Q: How does an antibody grip a mostly helical surface where charged side chains lie among aromatic and aliphatic ones? It has to cover the greasy parts without burying charges that lack a partner. The target is a DUF3077 domain-containing protein from Gammaproteobacteria, and the binder is an antibody Fv, numbered sequentially along each chain.

Target: MQSVQMSTQAAENRAVWDQYFCAALIAESNLTAPVIGGPNSSHEDRQNLLVERATVLADKMMEHRR

Starting Fv: VH: QVQLQESGPGLVKPSETLSLTCTVSGGSIYYGAYYWGWIRQPPGKGLEWIGSILPLGVIRYNPSLKSRVTISVDTSKNQFSLKMNSMTAADTAVYYCARLPLFLLENPLSPLNGPPDYWGQGTLVTVSS VL: QSALTQPPSVSGAPGQRVAISCTGSSANIGAGNDVHWYQQLPRTAPKLLIYGNNKRPSGVPDRFSGSQSGTSASLVITGLQPEDEADYFCQSIDSSSVSVVFGTGTKVTVL

The predicted pose of the binder on its target:
């Protein structure tokens, strides 16, 4: 059984992306319920939206590095 | 170029569990604003979305299938997988894996998947005794 | 859960215009969610043809155009060519179930 190995550049890119994701998650978590998900959304819906938004921001920050 | 390839058995007995794997090449599954999803098409019929996974923690399922579907990811193998329990003849279909870009709406109240932009070639799964 | 409704088939001669409707509801197209269109040649995976209601990916000819109004959308093929004979599907998001929904599909026949 063979495993997929990441290149050095891929591992570095992953680590940088993780840092951007964590920063984005913290920034987005400071938004209140009325901004994220609205007043009628469930707690799970708001958490999902938070993760989705942080992912998009992290990806955008990676694009700007290049 | 990102490429997706389905793998798994082509024949499943009624009441048993389907297990399919999608291997992604030409790009990392771990990061990026993409859902990774499963879509099926019964022979001669239309497309049905099964579900999608965002590797860092969001999974969305078709409500009509949710009770018997599990989607998972293995980032070390650059793969994601589908398990579907309690298969019947109605589940016979071509199963596609796909990448779905995640787009934010101007309205922060709505999640969006963009349209599937890369598809695997599809694998026929027949449910037969 | 709910499919978007399309006519089962449409046909036209080479050079003609055909239109394919995609009818949804207030929970999907009527909720302001974009409509996307796919072309599927026999025994192949679907290929994105139109996204965001009316935008063409690179490589898609300008004879394909899309529009959306109310709870419905339309794909128009002008200057119909033999290679356009395929199945066409619309797709949107259903906000009530947070789901990807596809249309029932339309076979285009070139006479």
């Amino acid at each position: 059984m063979q495993s997929v190995q990441m290149s050095t550049q891929a591992a570095e890119n992953r680590a940088v992306w993780d840092q951007y994701f964590c920063a984005a998650l913290i920034a987005e978590s400071n938004l209140t319920a009325p901004v994220i998900g609205g007043p009628n959304s469930s707690h799970e819906d708001r958490q999902n939206l938070l993760v989705e938004r942080a992912t998009v921001l992290a990806d955008k920050m990676m694009e700007h590095r290049r | 170029q990102v490429q997706l390839q389905e793998s798994g058995p082509g024949l499943v007995k009624p009441s048993e569990t389907l297990s399919l794997t999608c291997t992604v090449s030409g790009g990392s599954i771990y990061y990026g604003a993409y859902y990774w999803g499963w879509i099926r098409q019964p022979p001669g019929k239309g497309l049905e979305w099964i579900g999608s996974i965002l590797p860092l923690g969001v999974i969305r399922y078709n409500p009509s299938l949710k009770s018997r579907v599990t989607i998972s990811v293995d980032t070390s193998k650059n793969q994601f997988s589908l398990k579907m329990n309690s298969m019947t003849a109605a589940d016979t279909a071509v199963y596609y894996c796909a990448r779905l870009p995640l787009f934010l709406l101007e309205n922060p109240l709505s999640p969006l998947n963009g349209p599937p932009d890369y598809w695997g070639q599809g694998t026929l799964v027949t449910v037969s005794s | 859960q709910s499919a978007l409704t399309q006519p089962p088939s449409v046909s036209g001669a080479p050079g003609q215009r055909v239109a394919i409707s995609c009818t949804g509801s207030s929970a999907n197209i009527g909720a302001g969610n974009d409509v996307h269109w796919y072309q599927q040649l026999p025994r192949t995976a679907p290929k994105l043809l139109i996204y965001g209601n009316n935008k063409r990916p690179s490589g898609v000819p300008d004879r394909f155009s899309g529009s959306q109004s109310g709870t419905s959308a339309s794909l128009v093929i002008t200057g119909l060519q033999p290679e356009d004979e395929a199945d066409y599907f619309c797709q949107s998001i259903d906000s009530s179930s947070v789901s990807v929904v596809f249309g029932t599909g339309t076979k285009v026949t070139v006479l």

A: Every structure and binding outcome here is a prediction from modelled complexes, not a measurement. Each variant is compared with the parent sequence, meaning the best design so far.

Q: Can I order heavy-chain Tyr35 to Ser, Leu54 to Tyr and Leu56 to Gln without worrying about losing binding?

A: No, predicted binding drops sharply. In the parent sequence, Tyr35 hydrogen-bonds to target Glu52, Leu54 rests against target Glu52 and Thr55, and Leu56 meets target Trp17 and Phe21. The variant has no reliable pose, so the blame cannot be divided, though serine is probably too short to keep that hydrogen bond.

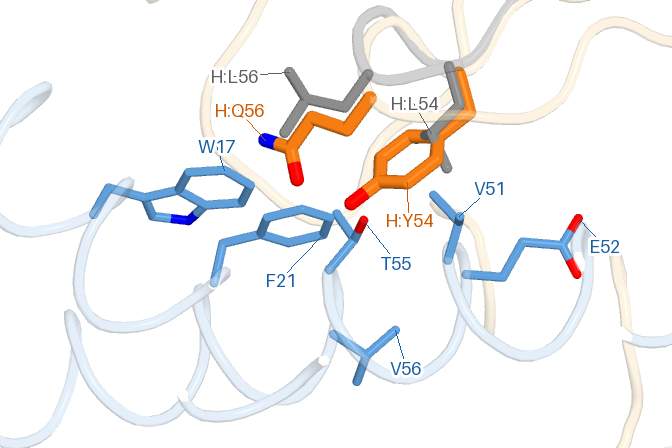
Heavy-chain Leu56 to Gln and Leu54 to Tyr overlaid on the parent pose, with old side chains gray, new ones orange, and target residues including Trp17, Phe21 and Glu52 blue. In every panel, a dashed line is a polar contact in that particular model; the discussion ignores those that don't recur across predictions.

Q: Do heavy-chain Arg60 to Tyr and Leu104 to Ala compromise recognition of the target?

A: Yes, predicted recognition is badly compromised. Arg60 forms a salt bridge with target Glu52, whereas Leu104 has no lasting contact. The variant cannot be placed with confidence, but losing the charge pair is a plausible cause.

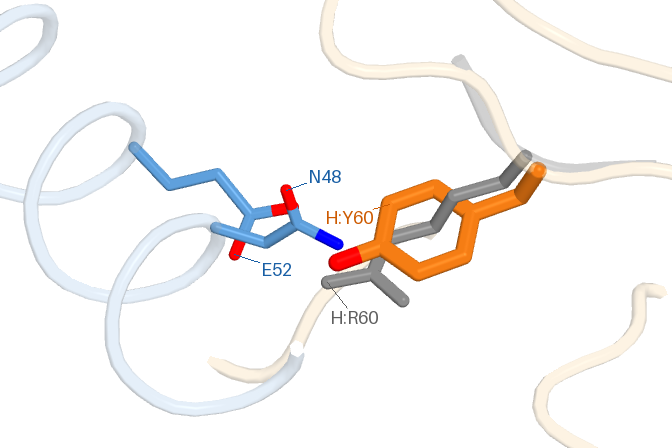
Heavy-chain Arg60 to Tyr overlaid on the parent pose, beside target Asn48 and Glu52.

Q: Rate heavy-chain Arg60 to His with Leu104 to Tyr as positive, negative or null for affinity.

A: Strongly negative, by prediction, and the binding geometry is again uncertain. Histidine is shorter than arginine and mostly uncharged at neutral pH, so it probably makes a poor partner for target Glu52.

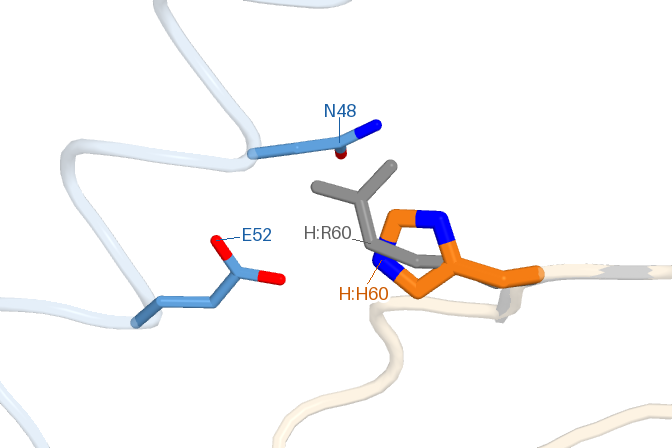
Heavy-chain Arg60 to His overlaid on the parent pose, beside target Asn48 and Glu52.

Q: Which direction does binding move with heavy-chain Ala33 to Met and Leu104 to Glu?

A: Downward, in the prediction. Ala33 sits against target Val56 and Asp59, where methionine may be too bulky, while Glu104 adds a charge at a position with no stable contact. Without a dependable pose, either could be responsible.

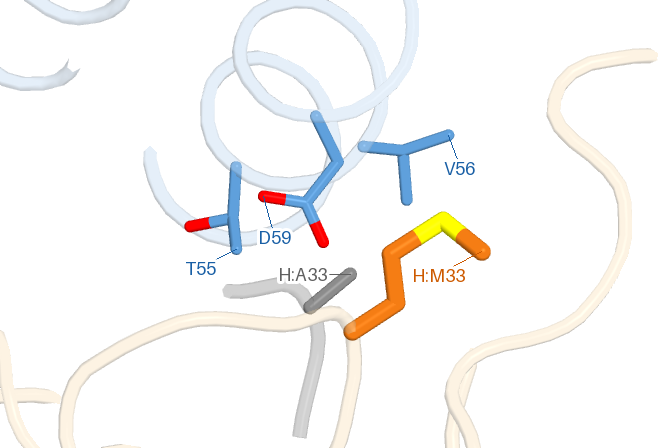
Heavy-chain Ala33 to Met, with target Thr55, Val56 and Asp59.

Q: Characterise the binding outcome of heavy-chain Leu56 to Gln with light-chain Val98 to His.

A: Improved binding is predicted, and this becomes the parent sequence. Gln56 keeps leucine's contacts with target Trp17 and Phe21 and adds Thr55, perhaps because its amide suits a border between aromatic and polar surface. Light-chain His98 reaches target Leu49, where valine had no steady partner.

Elsewhere, heavy-chain Tyr30 gains target Trp17 and heavy-chain Leu112 gains target Glu52 and Arg53, while heavy-chain Pro111 loosens from target Leu49. Neither mutation can be credited alone.

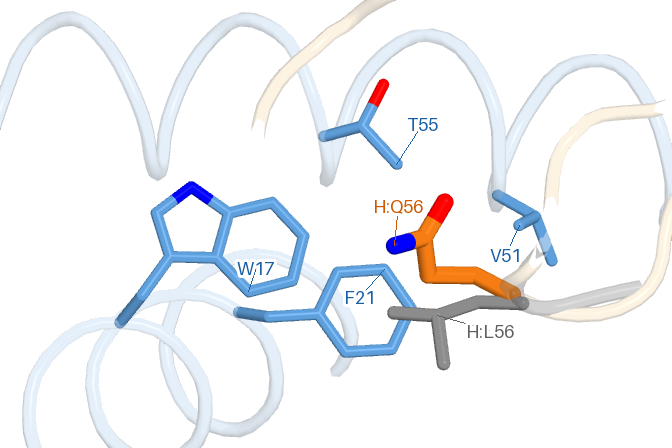
Heavy-chain Leu56 to Gln, with target Trp17, Phe21, Val51 and Thr55.

Q: Can I safely order heavy-chain Tyr30 to Arg, Tyr35 to Lys and Arg60 to Asn?

A: No, binding is expected to fall steeply. Tyr30 lies against target Arg14 and Trp17 and hydrogen-bonds to Asp18, while Tyr35 and Arg60 both hold target Glu52. No trustworthy pose emerges, but the lysine's charge apparently cannot make up for what is removed.

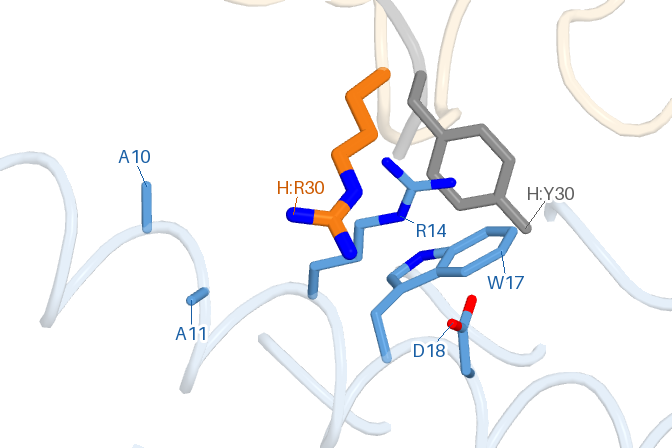
Heavy-chain Tyr30 to Arg overlaid on the parent pose, near target Arg14, Trp17 and Asp18.

Q: Is recognition compromised by heavy-chain Gly32 to Lys, Tyr35 to Asn and Pro108 to Ser?

A: Yes, severely, according to the prediction. Gly32 only grazes target Trp17 and Asp59, and Pro108 brushes the target's Val35 to Gly37 loop and Arg53. The new contacts are uncertain. Losing tyrosine's bond to target Glu52 may matter, and replacing glycine or proline could reshape the binder's loops.

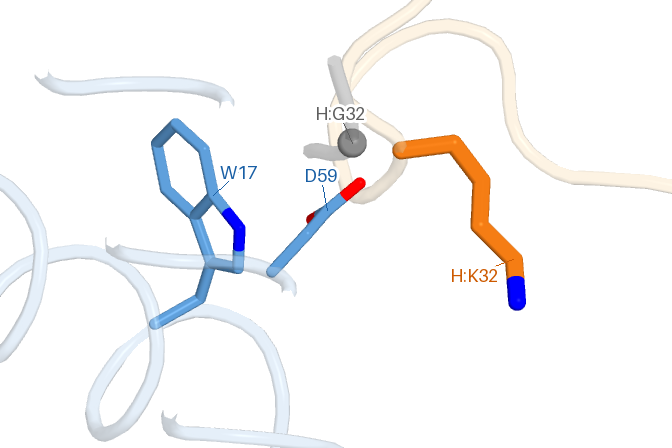
Heavy-chain Gly32 to Lys overlaid on the parent pose, near target Trp17 and Asp59.

Q: How would you rate heavy-chain Leu104 to Trp with Pro111 to Arg for affinity?

A: Null, most likely, in the model, so neither is kept. In this parent sequence, Leu104 nestles against target Val56, Leu57 and Lys60, whereas tryptophan only skims Arg53 and Val56. Arg111 meets target Leu49 more fully than proline does, but heavy-chain Leu109 loses target Gly37 and Gly38. The gains and losses may cancel.

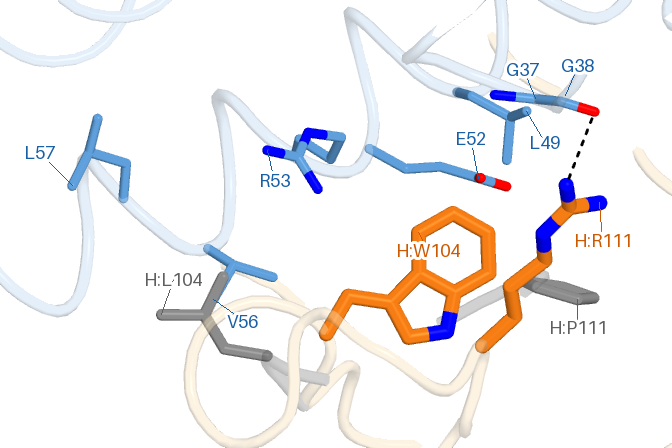
Heavy-chain Leu104 to Trp and Pro111 to Arg, with target Leu49, Arg53, Val56 and Leu57.

Q: Which way does binding go with heavy-chain Pro101 to Lys, Phe103 to Tyr and Leu104 to Trp?

A: Upward, as predicted, and all three are carried forward. Trp104 now leans on target Arg53 and Val56, in place of leucine's Val56, Leu57 and Lys60. An indole can pair favorably with arginine, but the previous variant also has this tryptophan and shows no gain.

Before and after, position 101 has no stable contact and position 103 just grazes target Val56. Heavy-chain Tyr30 even loses target Trp17 and its bond to Asp18, so the contacts do not fully explain the improvement.

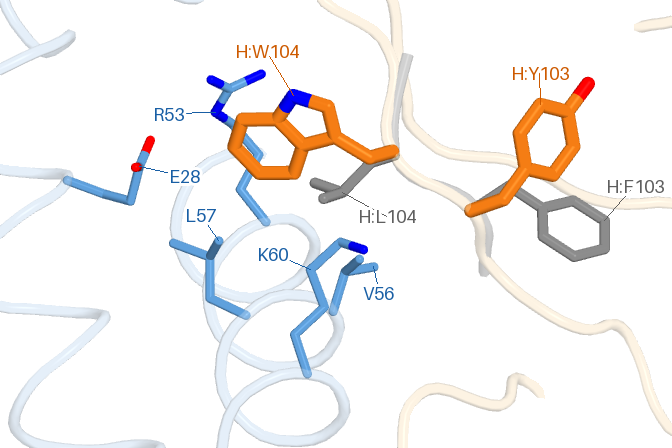
Heavy-chain Leu104 to Trp and Phe103 to Tyr, with target Arg53, Val56, Leu57 and Lys60.

Q: Characterise the outcome of heavy-chain Pro111 to Arg with Leu112 to Asn.

A: Predicted binding improves, and both join the parent sequence. Pro111 only brushes target Leu49 and Glu52, whereas Arg111 forms a salt bridge with target Asp45 and hydrogen-bonds to Ser41 and the Gly37 backbone. Position 112 gives up its backbone bond to target Glu52 and its close fit against Glu52 and Arg53, leaving a faint touch on Glu52.

The new polar network plausibly outweighs that loss. The earlier Arg111 variant lacks this network, so it seems to depend on the surrounding loop sequence.

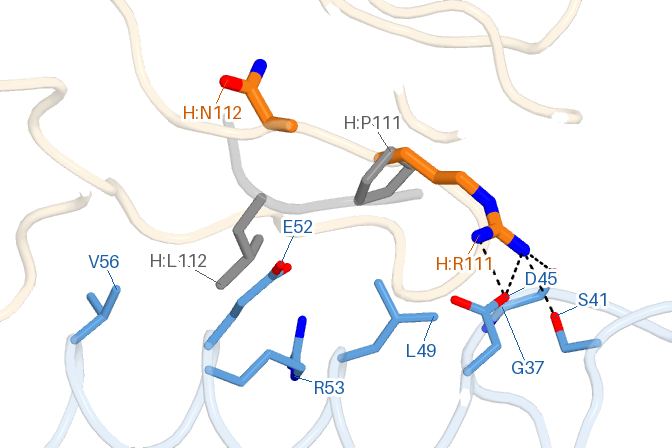
Heavy-chain Pro111 to Arg and Leu112 to Asn, with target Gly37, Ser41, Asp45 and Glu52.

Q: Can I order heavy-chain Tyr35 to Asn and Arg111 to Tyr without losing binding?

A: No, binding is expected to drop. Asn35 no longer holds target Glu52, and Tyr111 settles against target Leu49 instead of bonding to Gly37, Ser41 and Asp45. Both remove polar links, so both may contribute.

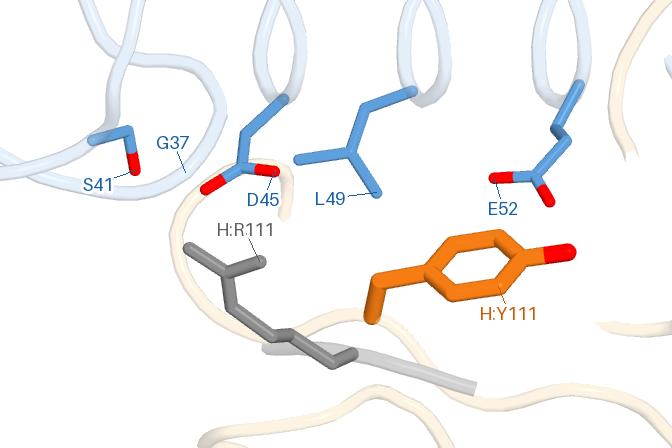
Heavy-chain Arg111 to Tyr, with target Gly37, Ser41, Asp45 and Leu49.

Q: Do heavy-chain Tyr31 to Asn, Arg60 to Met and Asn112 to Lys compromise recognition?

A: Yes, modelled recognition suffers greatly. Tyr31 covers target Asn13, Arg14 and Trp17, Arg60 pairs with target Glu52, and Asn112 lightly touches that glutamate. The variant's placement is unresolved, but asparagine probably covers less than the ring, and methionine offers length without charge.

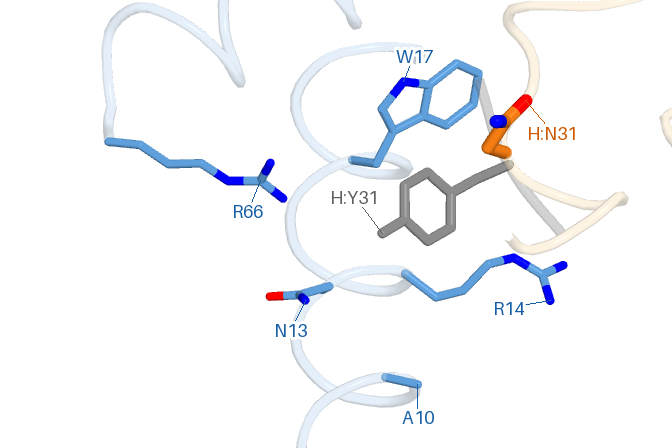
Heavy-chain Tyr31 to Asn overlaid on the parent pose, near target Asn13, Arg14 and Trp17.

Q: Positive, negative or null for affinity: heavy-chain Arg60 to Tyr with Arg111 to Pro?

A: Negative, by a wide predicted margin. Tyr60 hydrogen-bonds to target Asn48 instead of pairing with Glu52, and Pro111 trades arginine's polar network for contact with target Leu49 and Glu52. Heavy-chain Leu54 loses target Thr55, and heavy-chain Leu105 and Pro108 lose backbone bonds to target Arg53 and Gly37, respectively. The neutral contacts appear to be poor substitutes for the salt bridges.

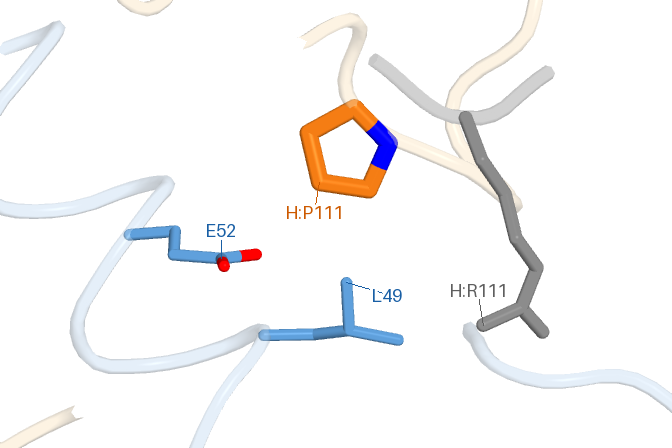
Heavy-chain Arg111 to Pro near target Leu49 and Glu52, with the parent overlaid on the new pose.

Q: Where does binding move with heavy-chain Arg111 to Ile and Asn112 to Phe?

A: Downward, in the model. Ile111 rests on target Arg53 but cannot supply arginine's polar bonds, and Phe112 loses even the light touch on target Glu52. The backbone bond from heavy-chain Leu105 to target Arg53 also goes. Extra hydrophobic surface does not seem to compensate here.

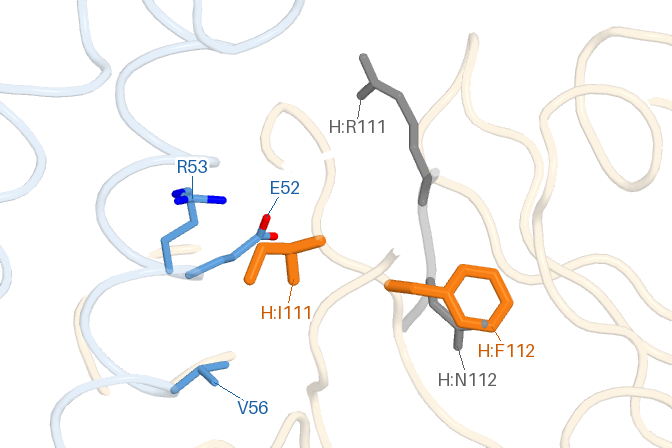
Heavy-chain Arg111 to Ile and Asn112 to Phe near target Glu52, Arg53 and Val56, with the parent overlaid on the new pose.

Q: Characterise the outcome of heavy-chain Leu102 to Gln, Tyr103 to Phe and Trp104 to Leu.

A: Impaired binding is predicted. Leu102 presses against target Glu52, whereas glutamine only skims target Val56, as position 103 does with either ring. Leu104 keeps target Val56 and Leu57 but loses Arg53. Poorer packing at 102, 104 or both is a reasonable inference.

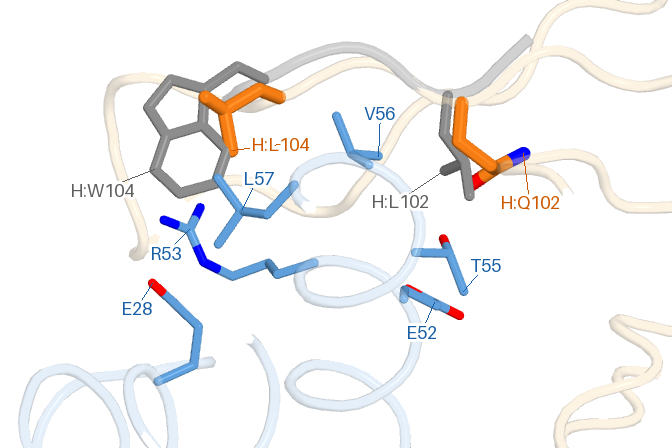
Heavy-chain Trp104 to Leu and Leu102 to Gln, with target Glu52, Arg53, Val56 and Leu57.

Q: Which design comes out best overall?

A: The one carrying heavy-chain Gln56, Lys101, Tyr103, Trp104, Arg111 and Asn112 with light-chain His98. Its predicted binding is far better than the starting Fv's, and its interface is modelled with confidence.

Final Fv: VH: QVQLQESGPGLVKPSETLSLTCTVSGGSIYYGAYYWGWIRQPPGKGLEWIGSILPQGVIRYNPSLKSRVTISVDTSKNQFSLKMNSMTAADTAVYYCARLKLYWLENPLSRNNGPPDYWGQGTLVTVSS VL: QSALTQPPSVSGAPGQRVAISCTGSSANIGAGNDVHWYQQLPRTAPKLLIYGNNKRPSGVPDRFSGSQSGTSASLVITGLQPEDEADYFCQSIDSSSHSVVFGTGTKVTVL

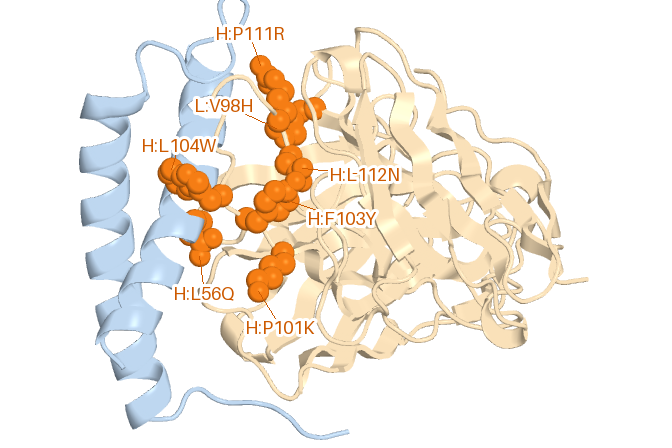
The final complex, with the target pale blue, the binder pale orange and side chains that differ from the start as orange spheres.

Q: What does this target want from a binder?

A: The predictions favor partners for its acidic residues. Target Glu52 takes a positive charge from heavy-chain Arg60, a hydrogen bond from Tyr35 and nonpolar cover from Leu54 and Leu102. Target Asp45, Ser41 and Gly37 suit a long, positive hydrogen-bond donor, heavy-chain Arg111, provided its loop presents it suitably.

Around these, they favor heavy-chain aromatics: Tyr31 against target Arg14 and Trp17, and Trp104 across target Arg53, Val56 and Leu57. Heavy-chain Gln56 fits beside target Trp17 and Phe21, small heavy-chain Ala33 fits against target Val56, and heavy-chain Leu105 and Pro108 add backbone bonds.

They argue most consistently against replacing heavy-chain Arg60, Tyr35 or an established Arg111, since every variant that does so has weaker predicted binding. Because the mutations always come in groups, each single-position preference remains an inference.